Shaping a minibinder for a bacterial nucleoside diphosphate kinase regulator

The target is a bacterial nucleoside diphosphate kinase regulator, with the sequence: MNARSIIVTEKDLGRLSALLRAQGEASGLDQEHLHDLQGELKRAVVVDAEDVPAGVVTMHSRVRVQDVATGESWTYTLVFPHDADIASGRLSVLAPLGTALLGYREGDEIEWRMPGGVRRVRILEVTRDVPGAKSTQATTAASEPAGSTEPSLPA

The starting binder has 91 residues: SPPLFNVVIIIEDDDDVDAKAIEVKLGETESLTMEVDGKEVDVEVTLDRDDDGNLKVTLKLDFDGKIIEKEFTIKSYDPLFNRPFAAAFLN

In silico complex, binder last:
């Protein structure tokens, strides 16, 4: 087992674990990135929200990332699936890029698995939007690159 | 036959969460029971398309006699990267 221990809050661990369990019951966890996330959550370093180190990607973090090869960058807010809207910059935590970002830190490089191959992505900046708005359904958009449909889709 | 989707439902009350998945055919309604804080929640899930062709999930909850109804539009649906989801926060 070679995976780094990611950092997650206790509340987010509960929510994500429930989501992944439900996802696995519905259709099996055939998608490699979801299986990997489930394993990461089982061995995560669990902290209270106030103890999350600066620069760690958590739920509802605003994250600027850069494709290492091209230098192109994007900003996403990491959200639960029901709030996802890539046109508004809200990236589902269960999408391939979302699962790769959760619990990592500014300066980390991660692998983004796509149908056309693997991209290396660097986490440039993480802004944490505290106070953990668990009731948020939608919606307030930061503008994001309109040309990208989803981070994990080929052009 | 109408397309079949796996819809993931999450219900949360402050410190308790339940999540379940249910298969729903486009244009149809399915029912399930979920539980938070030891109380049953009766859930109806309807899957349709809106006037723009996006998937729409309508969630109707019966929580201790209180009826809650919410709609979710799933834009840019791609089965490789997202699932139809609906969520209700009961607090």
């Amino acid at each position: 087992m070679n995976a780094r221990s990611i950092i997650v809050t206790e509340k987010d661990l509960g929510r994500l674990s429930a989501l992944l369990r439900a996802q696995g019951e519905a259709s099996g966890l055939d998608q490699e990135h979801l299986h990997d996330l489930q394993g990461e959550l089982k061995r995560a370093v669990v902290v209270d929200a106030e103890d999350v180190p600066a620069g760690v990607v958590t739920m509802h973090s605003r994250v600027r990332v850069q494709d290492v090869a091209t230098g192109e960058s994007w900003t996403y807010t990491l959200v639960f699936p029901h709030d996802a809207d890539i046109a508004s910059g809200r990236l589902s935590v269960l999408a391939p890029l979302g699962t790769a970002l959760l619990g990592y830190r500014e300066g980390d490089e991660i692998e983004w698995r796509m149908p056309g191959g693997v991209r290396r992505v660097r986490i440039l900046e993480v802004t944490r939007d505290v106070p953990g708005a668990k009731s948020t359904q939608a919606t307030t958009a930061a503008s994001e690159p309109a040309g990208s449909t989803e981070p994990s889709l080929p052009a | 036959s109408p397309p079949l989707f796996n819809v993931v439902i999450i219900i949360e009350d402050d410190d308790d969460v339940d999540a379940k998945a249910i298969e729903v055919k486009l244009g149809e309604t399915e029912s399930l029971t979920m539980e938070v804080d030891g109380k049953e929640v009766d859930v109806e899930v309807t899957l349709d398309r809106d006037d723009d062709g996006n998937l729409k999930v309508t969630l109707k909850l019966d929580f201790d006699g209180k009826i809650i109804e919410k709609e979710f539009t799933i834009k840019s649906y791609d089965p490789l990267f997202n699932r139809p989801f609906a969520a209700a926060f009961l607090n």

The site on the target takes in a helical stretch from K11 to S27, the helical residues P81, H82 and I86, and the loop residues Q31, D85, L94, P154 and A155. Every structure and outcome here is a computed prediction, and none is an experimental measurement.

Each mutant is built on the incumbent, the best design so far, and compared with it. All replacements are in the binder, which starts without a reliably predicted position on the target.

Had the binder carried K20D, would it hold the target more firmly? No, less firmly, by prediction. This reverses a charge in the second strand, but neither version docks convincingly, so contacts cannot explain the loss. The starting design remains the incumbent.

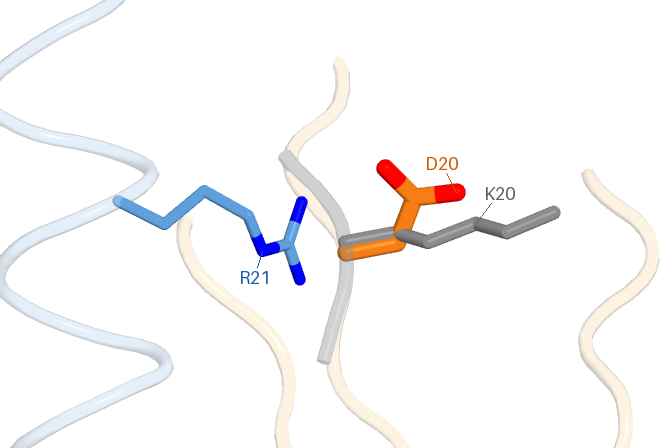
K20D near target R21, with the old binder laid onto the new pose; close-ups show the old side chain gray, the new one orange and target residues blue. Each close-up shows one of several predicted models, with close polar atoms joined by dashes; the description keeps to bonds found in a majority of the models.

Is S76Y a gain or a loss for binding? Seemingly neither; the prediction is a wash. An aromatic ring in place of this small loop serine leaves the binder's placement as uncertain as before, and the serine stays.

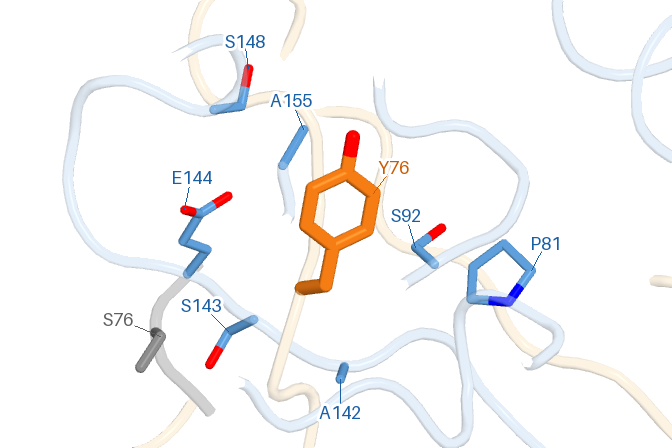
S76Y with target P81, S92, S148 and A155, the old binder laid onto the new pose.

Judge I10M: does predicted binding drop? No, it climbs. The binder now docks credibly, with M10 in its first strand resting against target R15. Methionine is longer and more flexible than branched isoleucine, and may reach the arginine's hydrocarbon stem more easily. This mutant becomes the incumbent.

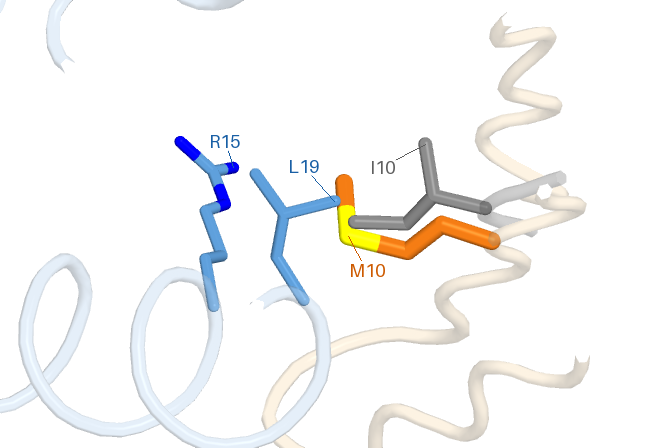
I10M with target R15 and L19.

Would E23K and F85H together give a firmer hold? Yes, a far firmer one is predicted. Binder position 23, in the second strand, has no lasting contact before or after. In the seventh strand, F85 lay against target L19, P81 and H82, while H85 keeps only P81 and H82. The binder shifts, bringing its A19 onto target L19, its K75 onto D85 and its S76 onto A84. A smaller, more polar ring may permit this seating, though the pair alone cannot tell us which replacement matters. Both are carried forward.

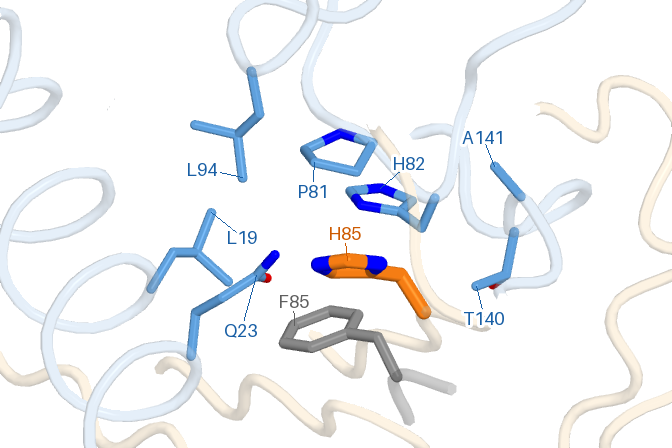
F85H with target L19, Q23, P81, H82 and L94.

What would you call D78E, a gain or a loss? Seemingly a large loss in computed binding. The loop aspartate only grazed target T149, the glutamate finds no steady partner, and the binder adopts a different pose. So faint a contact does not explain so large an effect. The incumbent stands.

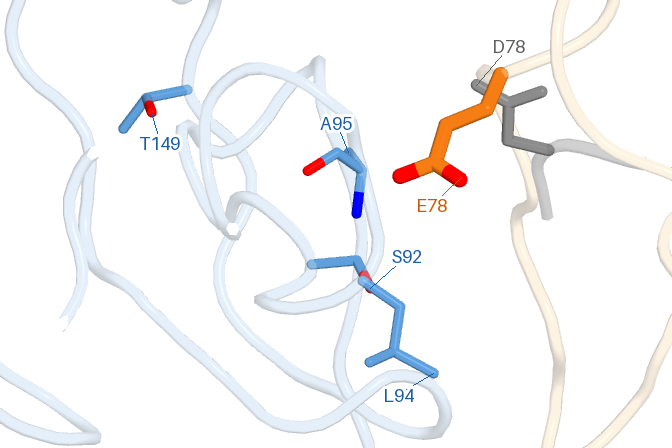
D78E with target S92, L94, A95 and T149.

Does binding drop with R83M? No, it is predicted to climb. In this binder loop, arginine leaned on target Q23 and hydrogen-bonded to S27. Methionine gives up that bond and lies against Q23 and A26, a patch that plausibly prefers an uncharged, greasy partner. The pose shifts: binder V17 meets target G14, K75 forms a salt bridge with D85, and N82 meets A155, while S76 leaves A84. This is the new incumbent.

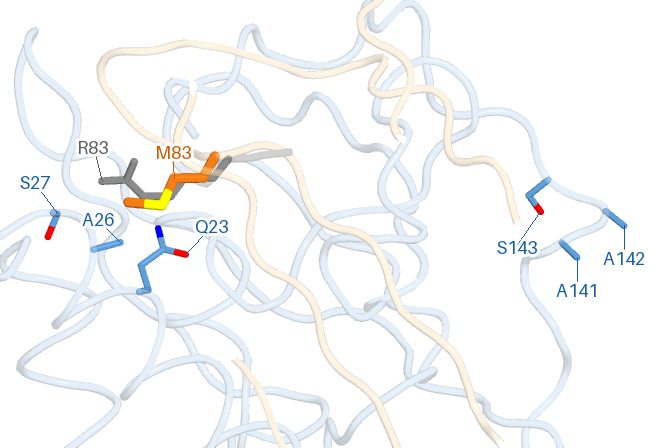
R83M with target Q23, A26 and S27.

Had the binder carried E12R and V17D, would its grip be firmer? No, the modelled grip is far weaker, and no reliable pose remains. In the first strand, E12 made a salt bridge with target R15, and in the second, V17 covered target G14 and A18. Arginine would set like charges together, and aspartate would press a charge onto a nonpolar patch. Either could be responsible, and neither is kept.

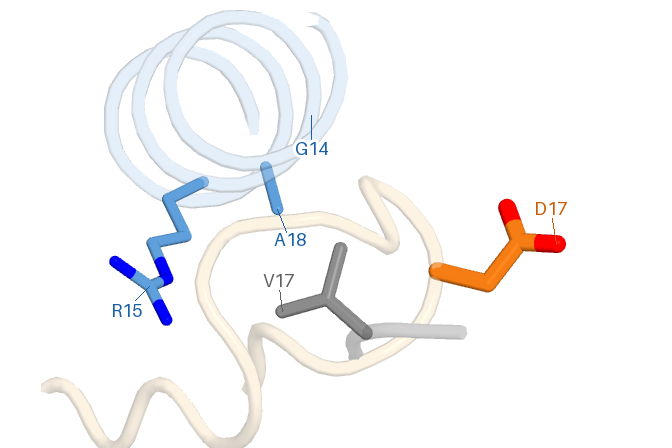
V17D with target G14, R15 and A18, the mutant laid onto the earlier design's pose.

Is F81L, in your view, a gain or a loss? Seemingly neither, as computed. The binder's loop phenylalanine touched target P154 and made a backbone hydrogen bond to Q31; leucine merely brushes Q23, S27 and Q31. Binder K75 loses its salt bridge and N82 leaves target A155, but S76 regains target A84 and adds a backbone hydrogen bond to it. These exchanges may cancel. The incumbent stays.

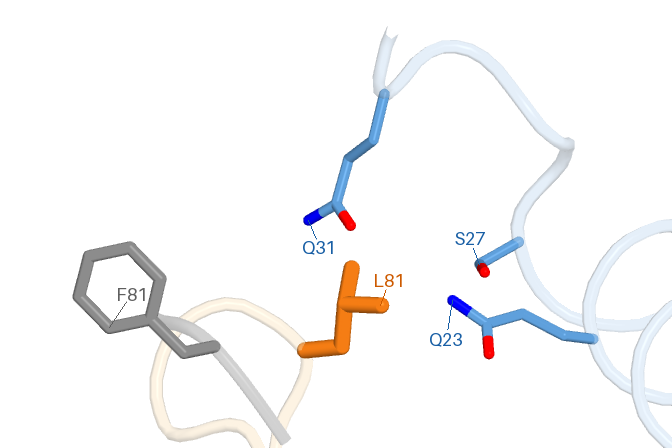
F81L with target Q23, S27 and Q31, the old binder laid onto the new pose.

Consider A21E: does predicted binding drop? Yes, sharply. The second-strand alanine sat against target A26, whereas glutamate only skims A22 and Q23. The binder shifts, and its N82 loses target A155. A long, charged side chain probably cannot fit where a methyl group met the helix, so we keep the alanine.

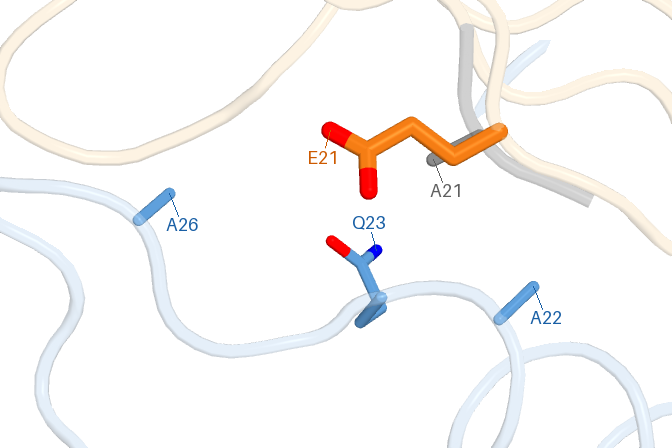
A21E with target A22, Q23 and A26.

With K20R and S76H, would the binder hold on more firmly? No, about as firmly as before, by prediction. In the second strand, arginine grazes target A22 just as lysine did. In the loop, serine brushed target D85, I86 and A155, while histidine settles against I86; binder N82 loses A155. The new contact brings no net benefit, and the incumbent remains.

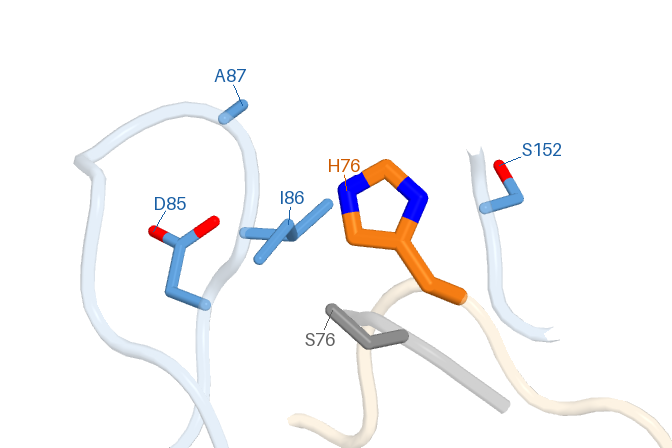
S76H with target D85, I86, A87 and S152.

Do D14E and D78I, both in loops, amount to a gain or a loss? The prediction is a wash. Position 14 keeps its hydrogen bond to target K11, understandably for a bond made through the backbone. Position 78 loses a faint touch on target P154, and binder F89 comes off target H82. Since isoleucine is tolerated here, at least in this pair, the earlier result with glutamate is unlikely to reflect a need for aspartate. Neither replacement is adopted.

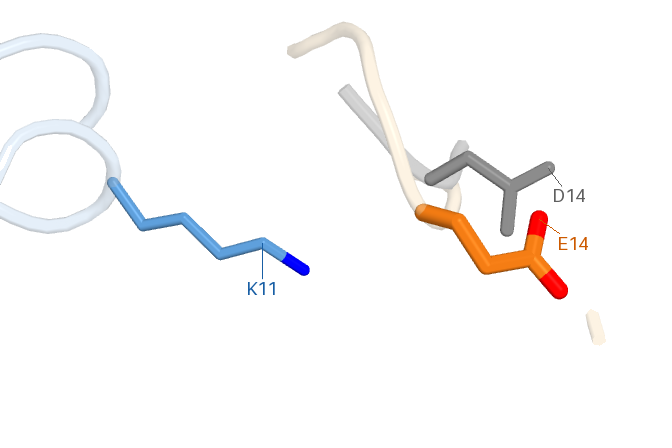
D14E with target K11.

Judge F72M with S76H: does binding drop? No, it holds steady in the model. F72, in the sixth strand, lay against target H82, and methionine makes no lasting contact. H76 trades serine's light touches for contact with target A84. Binder D78 gains a hydrogen bond to target Q31, and F81 also leans on Q31, while the V17 contact with target A18, the K75 salt bridge and the N82 contact with A155 disappear. Gains may offset losses, and the incumbent is unchanged.

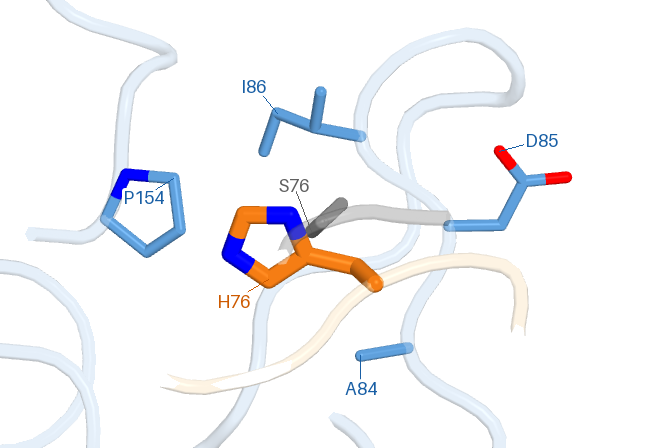
S76H with target A84, D85, I86 and P154.

Had H85F restored the original phenylalanine, would the hold be firmer? No, it is predicted to be far weaker. The ring keeps target P81 and H82 and reaches L19 again, while binder A19 loses its place on that leucine. Even new contacts from binder E12 to target R15, and from the L80 backbone to target Q31, do not compensate. Perhaps the larger ring keeps the second strand from seating on the helix. This single reversal suggests that F85H drove much of the earlier paired gain. Histidine stays.

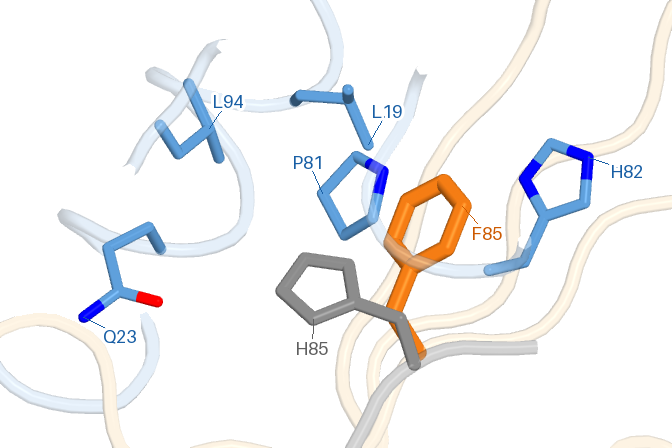
H85F with target L19, Q23, P81, H82 and L94.

Would you call F81Y a gain or a loss? Seemingly neither, with computed binding about level. Tyrosine keeps the contact with target P154 and adds P96, but the backbone hydrogen bond to Q31 is gone. As with leucine, the loop appears able to swap partners at little cost. We stay with the incumbent.

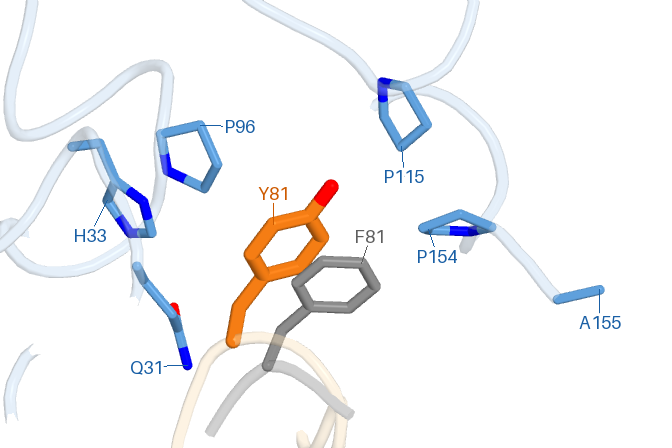
F81Y with target Q31, P96 and P154.

Take F81E with H85F: does predicted binding drop? Yes, steeply. Glutamate keeps the backbone hydrogen bond to target Q31 but loses P154, and binder N82 loses A155. Once again F85 adds target L19 to P81 and H82, while binder A19 loses that leucine. H85F alone already caused a large loss, so we cannot blame the glutamate. Both are set aside.

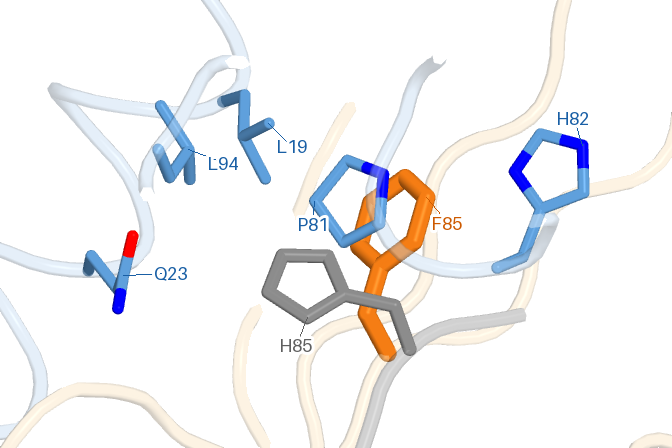
H85F with target L19, Q23, P81, H82 and L94.

Would the binder hold more firmly with A19R? No, far less firmly in the prediction, with no trustworthy pose left. This second-strand alanine nestled against target A18 and L19. Arginine probably brings too much bulk and charge for that close, nonpolar fit, so the incumbent stands.

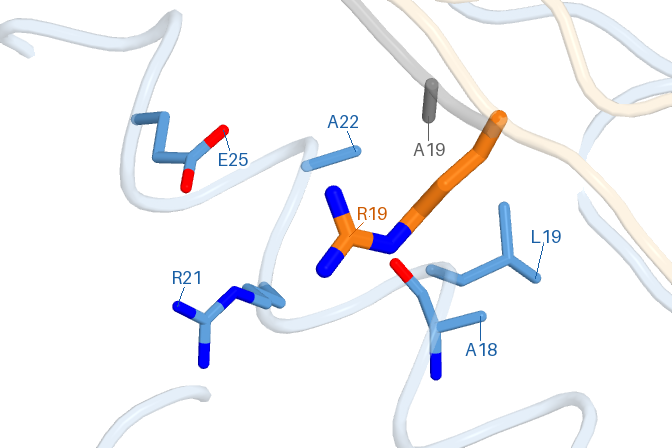
A19R with target A18, L19, R21, A22 and E25.

Is F89S a gain or a loss? Seemingly a wash for predicted binding. The seventh-strand ring lay against target H82, which serine does not steadily touch. Binder D13 gains a backbone hydrogen bond to target K11, while K75 loses its salt bridge and N82 leaves target A155. The ring appears dispensable, but removing it gains nothing, so it stays.

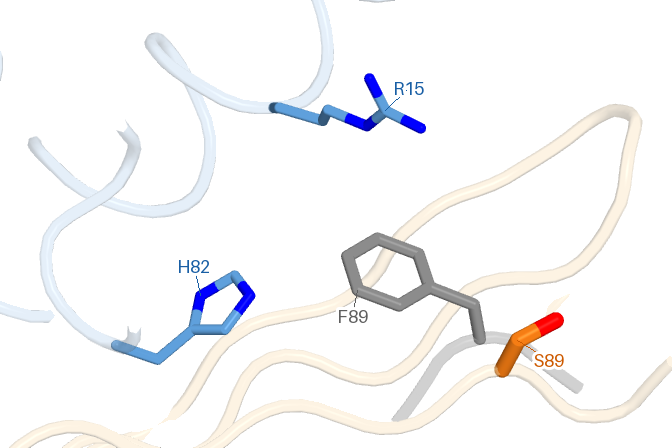
F89S with target R15 and H82.

The best design overall carries I10M, E23K, R83M and F85H. It is predicted to bind far better than the start, with a confidently modelled interface, and its sequence is: SPPLFNVVIMIEDDDDVDAKAIKVKLGETESLTMEVDGKEVDVEVTLDRDDDGNLKVTLKLDFDGKIIEKEFTIKSYDPLFNMPHAAAFLN

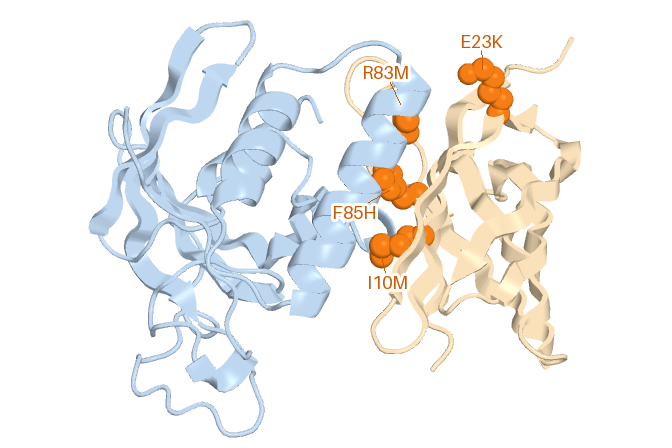
The whole final complex, with the target pale blue, the binder pale orange and the side chains that differ from the start as orange spheres.

What, then, does this target want? The predictions favor a close, largely nonpolar fit along its helix from G14 to A26. Keep the binder's A19 and A21 small, facing target A18 and L19, and target A26, respectively. Use flexible, greasy methionine at binder position 10, against R15 and L19, and at 83, against Q23 and A26. Binder E12, paired with target R15, and V17, over G14 and A18, are worth keeping, though they were tested only together. Against target P81 and H82, the predictions strongly favor histidine over phenylalanine at binder position 85.

The binder's F72, S76, F81 and F89 appear more forgiving, and its K75 salt bridge and N82 contact can be lost without a net predicted cost. Avoid long, charged side chains at binder positions 19 and 21, glutamate at 78, and added contacts that cost the second strand its seat on the helix.